Student: The target is a fibronectin type-III domain-containing protein from Clytia hemisphaerica.

Target sequence: PYNTRFNFEVTYTEDPKPSYVIQILDGPTLNHQYEKGYFIIARNEDLVENSFEEQVLVGSAEIFHLQSVYLCKVEVSFWVRRMTHFGFGPSSSKVTFQGGESGNVYPTNITEFRQLNQSAISIAWQKYPEDIMCANFRLFRLLIEETLNSSNVQTFEYVENANNTVVIDTLKSYTRYSLYLYAVNEVSKGTPAIVNFRTNSSAPDFSPSLQNLTYNKETGIFEIEISPYPDDKEIYNDLDRPNFFIDFRSPIDEQWTWFDIYATEINVTDATSFSLEYDDVGFVVYNVSLGATNQYGDAPTEDYCYLSPQA

Starting minibinder: GSIDPDGFVSEEKFKLFFPNFLENVKKAFEKFLERVKDNEDDLTEEKFEIFFALFMNAVKRFFKYFLEAVRP

The two are predicted to dock like this:
Amino acid sequence: PYNTRFNFEVTYTEDPKPSYVIQILDGPTLNHQYEKGYFIIARNEDLVENSFEEQVLVGSAEIFHLQSVYLCKVEVSFWVRRMTHFGFGPSSSKVTFQGGESGNVYPTNITEFRQLNQSAISIAWQKYPEDIMCANFRLFRLLIEETLNSSNVQTFEYVENANNTVVIDTLKSYTRYSLYLYAVNEVSKGTPAIVNFRTNSSAPDFSPSLQNLTYNKETGIFEIEISPYPDDKEIYNDLDRPNFFIDFRSPIDEQWTWFDIYATEINVTDATSFSLEYDDVGFVVYNVSLGATNQYGDAPTEDYCYLSPQA
Amino acid sequence: GSIDPDGFVSEEKFKLFFPNFLENVKKAFEKFLERVKDNEDDLTEEKFEIFFALFMNAVKRFFKYFLEAVRP
Repeated sequence: PYNTRFNFEVTYTEDPKPSYVIQILDGPTLNHQYEKGYFIIARNEDLVENSFEEQVLVGSAEIFHLQSVYLCKVEVSFWVRRMTHFGFGPSSSKVTFQGGESGNVYPTNITEFRQLNQSAISIAWQKYPEDIMCANFRLFRLLIEETLNSSNVQTFEYVENANNTVVIDTLKSYTRYSLYLYAVNEVSKGTPAIVNFRTNSSAPDFSPSLQNLTYNKETGIFEIEISPYPDDKEIYNDLDRPNFFIDFRSPIDEQWTWFDIYATEINVTDATSFSLEYDDVGFVVYNVSLGATNQYGDAPTEDYCYLSPQA
Repeated sequence: GSIDPDGFVSEEKFKLFFPNFLENVKKAFEKFLERVKDNEDDLTEEKFEIFFALFMNAVKRFFKYFLEAVRP
């Protein structure tokens, strides 16, 4: 009783989406209380691996849409089976349809990805297969977006070339990106190849500024105040905040006297002030260099000229 | 003097400032060793490499300062 033969028809539409439209021609006239829907098999006669199966759970629907995937410009064969509480009914006769020009393009495959430095990547991808042409392949489109800032999207377009290799050198340091590479034809784009990556770290893009520097000649102590760590962590260019340093150098050529202090682990809310003991300061001019450093190098310093008070 | 003693560096300034450069390198190395010792209970190869990189950054700064000091 649920092993009823039926006929169906396949047509194609692009509105609202590229879809095969399946019309059951004699289905609803059979009132089967055990029916749960239809099971549809679509076979791409040119590329078997692009074949698909779709389960459509409908009550008495006689028309349903299957979104077209990988089935442009080829012959596609369809079979339909009824689904019941007891299992599948027998397969229908084959219905063959010539695929539309507006189907999906073949997916892109990235063959090589390499970070060149903190701002640049190199990417290579497989040539578009000539024997699988969908609506006149045109180009590849590359989208690169920051994962946490999707409004910042870079778009590049490339025609097929001998190696399908490009360098992108516009990226921020230590920043997460999502990269999408599409093959594109006149009407659609294929499934993207996707790379999620974080660019390499680099030296910080900031140094702290000197807010105050005084010397107490009675105690022999510099009192030092510096600017806090920036709220914008993007310019750290690394996972961890950088260390700070302060270097004192005498501008008197014959008696270069300098020392350095590594300011490490300074909490932005707590420790912007510190003291340095130095016994013989009060009567010379110093070059003071204040900077940030991480394992990848130093930011450019903020430099100051300090005149010690006289006795 | 000599035909070439003042080419890239002053010999007199070199003698004056080279000991200062070496003393600063020694201080930076001592800081590196202090960082290693302070972290000896959970020292990873990654932490060690970070501490060494910070030491090398300091050496590079000191060498730059030295070169600036010894120019004629």

All structures and effects on binding here are computed rather than measured, so they may be mistaken.

The first round tries Y65M on the binder. What happens?

Tutor: Binder Y65 hydrogen-bonds to target D247 and rests against both D247 and R249. The replacement is predicted to be neutral, so the starting design remains the running best. Methionine lies against target W256 instead, while binder E68 loses its salt bridge to target R249 and binder R61 its packing against target D298. The new nonpolar contact may offset those losses.

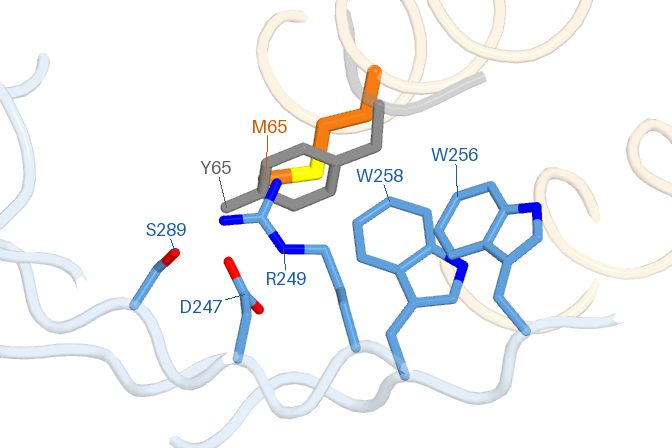
Y65M near target D247, R249 and W256, with the old side chain gray, the new one orange and target residues blue. Each close-up shows one of several predicted models, with close polar atoms joined by dashes; the text goes by what most predictions agree on, which may be fewer bonds.

Student: What about F17L+R35W+R61K?

Tutor: Binder F17 touches target E254, and binder R35 grazes target N243 and Y262. Binder R61 lies against target F245 and forms salt bridges with D247 and D298. Together, the replacements are predicted to destabilize the complex severely, and they are dropped. No reliable bound arrangement emerges, and this round alone cannot say which change is responsible.

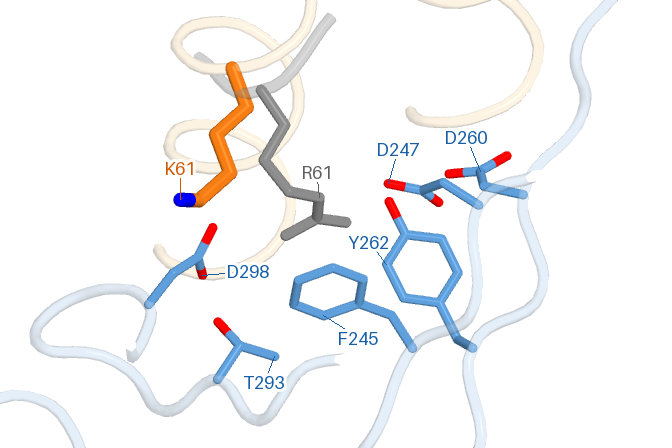
R61K, with the variant overlaid on the earlier pose, near target F245, D247 and D298.

Student: And F62K, in the second helix?

Tutor: Binder F62 sits against target W258. Lysine is expected to help, and this design becomes the running best. K62 forms salt bridges with target D247 and D260, suggesting that this acidic stretch of sheet suits a positive charge better than an aromatic ring. Elsewhere, binder N24 gains a hydrogen bond to target D260, and binder K31 meets target E265 and bonds to its backbone, although binder R61 loses its packing against target D298.

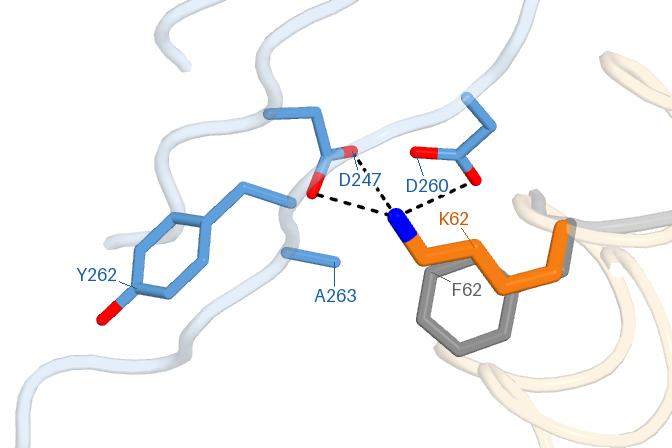
F62K, with the old binder overlaid on the new pose, near target D247 and D260.

Student: How does K13M fare in the first helix?

Tutor: Binder K13 donates a hydrogen bond to target T257. The replacement is predicted to be harmless but no improvement, so it is not kept. Methionine only brushes target Q255 and T257, which suggests the lost bond contributes little.

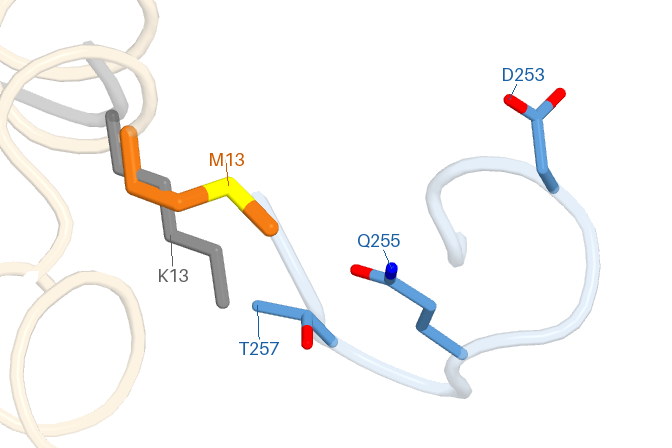
K13M beside target D253, Q255 and T257.

Student: What does F17L do by itself?

Tutor: In the running best, binder F17 nestles against target I252, T257 and F259. Leucine is computed to be favorable and is carried forward. It stays in contact with T257 and F259, and binder K62 now also presses against target D260. A smaller nonpolar side chain may let the binder settle more comfortably on the sheet.

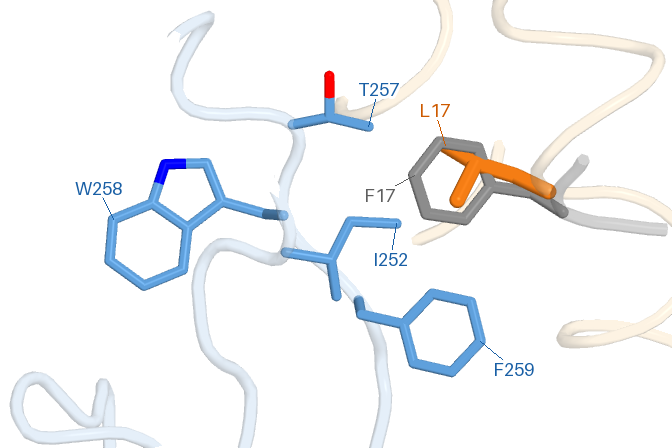
F17L among target I252, T257 and F259.

Student: Next comes N20D+R35L+L54K. What are those positions doing?

Tutor: Binder N20 touches target F259 and D260, bonding to the backbone of D260. Binder R35 has a salt bridge to target E265 and a hydrogen bond to N267, while binder L54 covers target T293 and N294. The combination is expected to hurt badly and is discarded. The binder can no longer be placed with confidence. Putting an acid beside target D260, removing a salt bridge and charging a packing position could each contribute, but their effects are not separated.

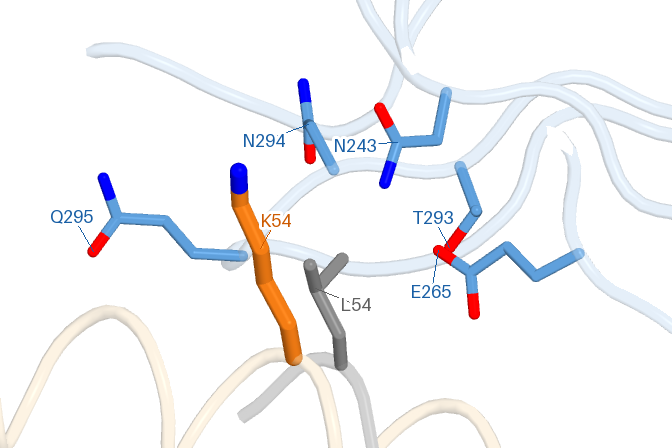
L54K near target T293, N294 and Q295.

Student: What if position 17 changes again, with L17Y?

Tutor: Binder L17 rests on target T257 and F259. Tyrosine is predicted to be deleterious, so leucine stays. The new ring contacts target I252 in place of those two. Since phenylalanine also trails leucine, this spot seems to prefer a compact aliphatic side chain to an aromatic one.

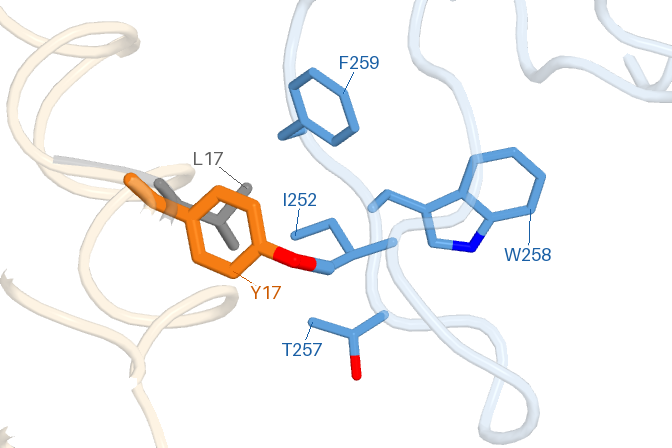
L17Y with target I252, T257 and F259.

Student: And K62L?

Tutor: Binder K62 pairs with target D247 and D260. Leucine is computed to be unfavorable, and lysine is retained. L62 merely skims target I261 and A263. Binder N20 and N24 shift contacts from target D260 toward I261, and binder K31 loses its bond to the backbone of target E265. Both nonpolar residues tried at 62 fall short of lysine, so its charge probably matters.

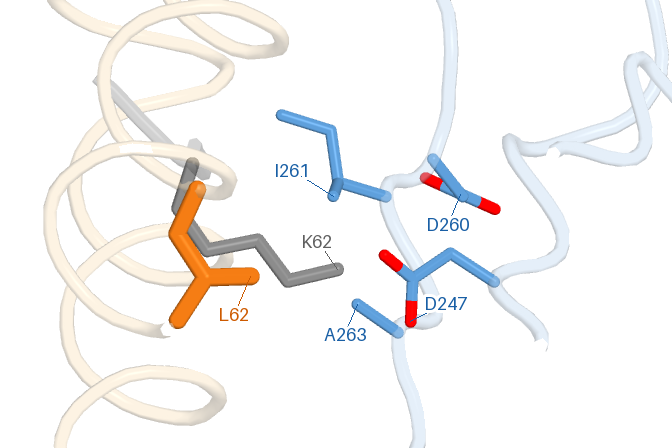
K62L near target D247, D260, I261 and A263.

Student: What is the prediction for R61M?

Tutor: Binder R61 now lies on target F245 and makes salt bridges with D247, E265 and D298. Methionine is predicted to be very harmful and is rejected. There is no trustworthy pose to inspect, but a plausible reason is that methionine, although long enough for nonpolar packing, offers nothing to the surrounding acids.

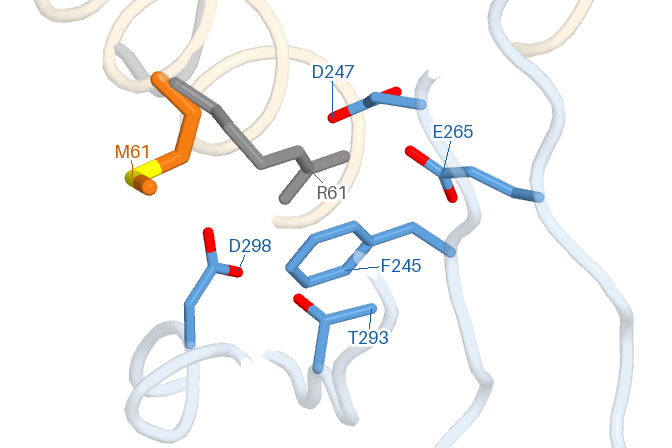
R61M, superimposed on the earlier pose, amid target F245, D247, E265 and D298.

Student: How about A58K?

Tutor: Binder A58, in the second helix, makes only glancing contact with target E265. Lysine is expected to make little difference, so alanine remains. K58 forms a salt bridge with E265 and both touches and hydrogen-bonds to target Y262, which binder N24 and K27 also reach. However, binder K31 lets go of target E265, and N24 stops packing against target D260. The design appears to trade old contacts for others of similar worth.

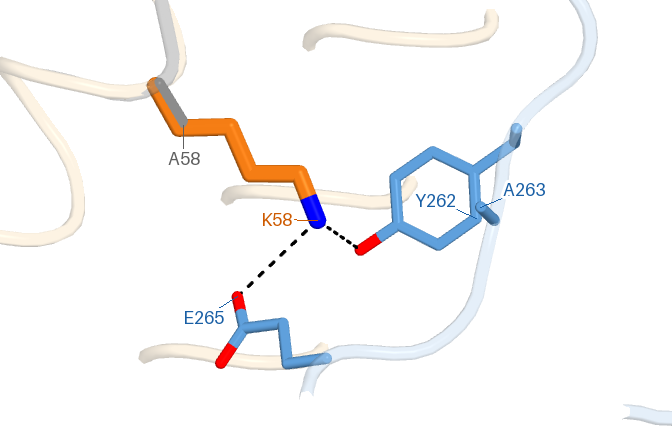
A58K beside target Y262, A263 and E265.

Student: What comes of N20T+R35H+R61K?

Tutor: Binder N20 contacts target F259 and D260, binder R35 holds target E265 and N267, and binder R61 engages target F245 and the nearby acids. This set is computed to be strongly unfavorable, leaving the running best unchanged. No dependable pose results. All three side chains become shorter and may miss their partners, though the blame cannot be divided from this round.

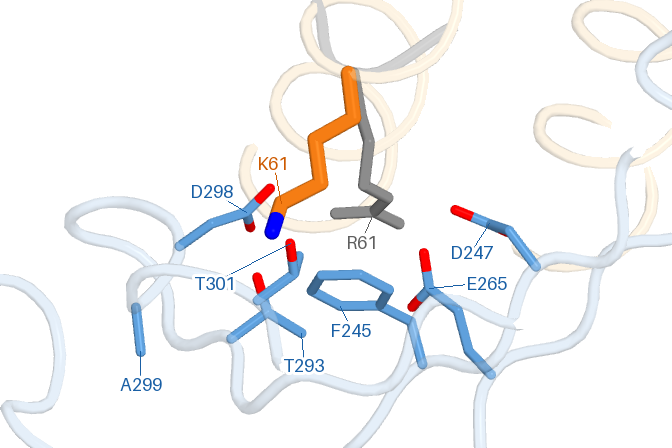
R61K, with the variant placed on the earlier pose, near target F245, D247, E265 and D298.

Student: Then what about R61K alone?

Tutor: The arginine being replaced rests on target F245 and bridges D247, E265 and D298. Lysine is predicted to destabilize the complex greatly, so R61 stays. Again the binder has no convincing placement, so positive charge alone seems insufficient. Arginine's broad, flat guanidinium group can bond in several directions, which lysine and methionine probably cannot match here. This replacement could be enough to explain both earlier combinations containing it, though that does not clear their other changes.

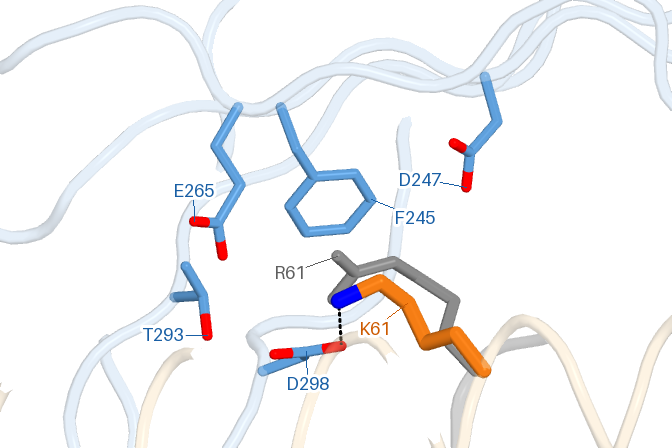
R61K among target F245, D247, E265 and D298.

Student: How does K13M+P19A+D41E turn out?

Tutor: Binder K13 now only grazes target T257. Binder P19, in the first helix, and D41, in a loop, have no consistent target contact. The trio is predicted to be beneficial and becomes the running best. M13 lies against target I252 and T257, while A19 and E41 still lack steady partners. Methionine may fit better now that position 17 is leucine, and removing a proline may steady the helix. K13M was neutral in an earlier design, however, and no single replacement can take the credit.

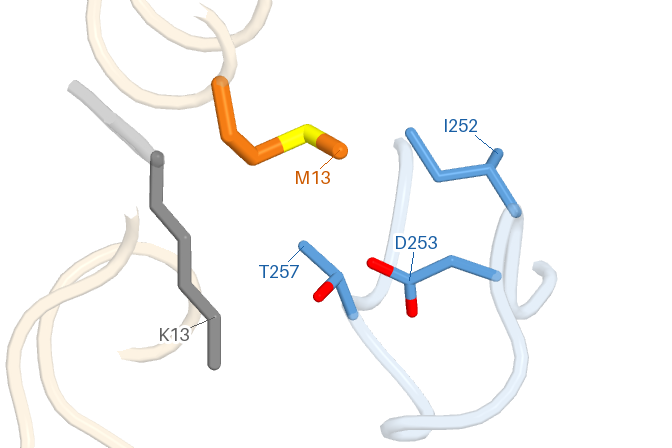
K13M next to target I252, D253 and T257.

Student: And P5E+N24Q+E40K?

Tutor: Binder P5 and E40 are loop residues without lasting target contacts. Binder N24 leans on target D260 and hydrogen-bonds to its backbone. These replacements are expected neither to help nor to hurt, and are not adopted. Glutamine preserves both interactions and the loop positions remain unengaged, which probably explains the similar result.

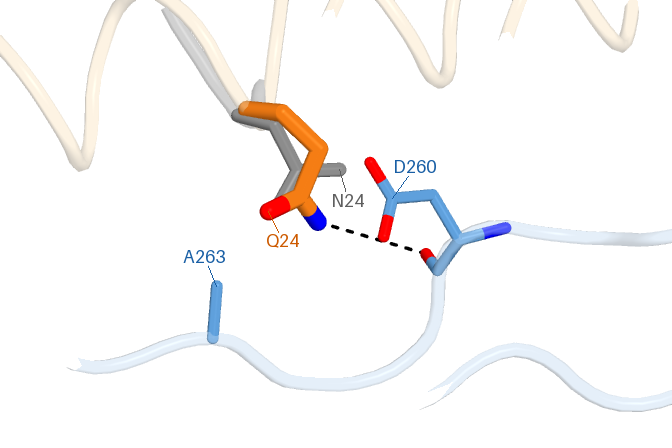
N24Q near target D260 and A263.

Student: What does N24Q do without the loop changes?

Tutor: Binder N24 starts with the same packing and backbone bond to target D260. Alone, the replacement is predicted to be neutral, and asparagine stays. Q24 still touches D260 but lacks the hydrogen bond this time, suggesting that this bond is not decisive.

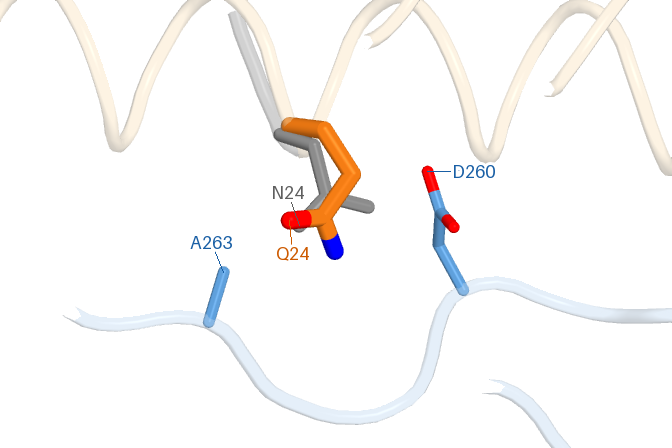
N24Q alongside target D260 and A263.

Student: Which design is best overall?

Tutor: It carries K13M+L17 from the first helix rounds along with the other retained changes, in full K13M+F17L+P19A+D41E+F62K. It is predicted to form a far more favorable complex than the start, with a confidently modelled interface.

Final sequence: GSIDPDGFVSEEMFKLLFANFLENVKKAFEKFLERVKDNEEDLTEEKFEIFFALFMNAVKRKFKYFLEAVRP

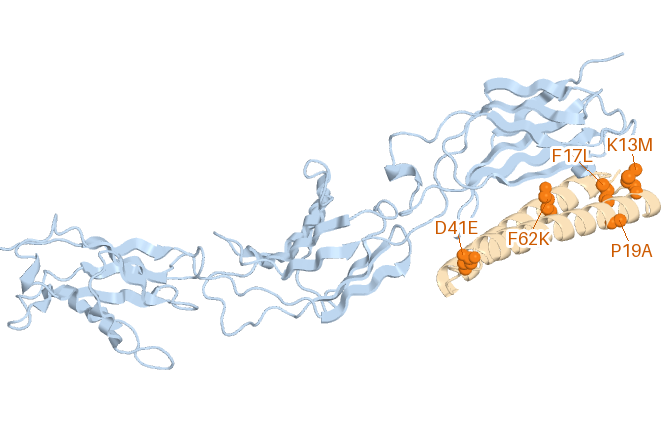
The whole final complex, with the target pale blue, the binder pale orange and side chains that differ from the start as orange spheres.

Student: So what does this target want from a binder?

Tutor: The predictions favor positive side chains on the second helix facing the target's acids: specifically arginine at binder 61 for target F245, D247, E265 and D298, and lysine at binder 62 for target D247 and D260. On the first helix, they favor leucine at 17, and perhaps methionine at 13, against the target patch of I252, T257 and F259.

The modelled interface also uses binder N20 and N24 at target D260, binder K31 and R35 at target E265, and binder I50, A53, L54 and N57 along target T293 to G297. Of these, only N24 is varied alone, and it tolerates glutamine. Binder Y65 and E68 meet target R249, though methionine is tolerated at 65 in the starting design.

The predictions argue against lysine or methionine at 61, nonpolar residues at 62 and aromatic rings at 17, and they show no gain from adding a salt bridge that displaces existing contacts.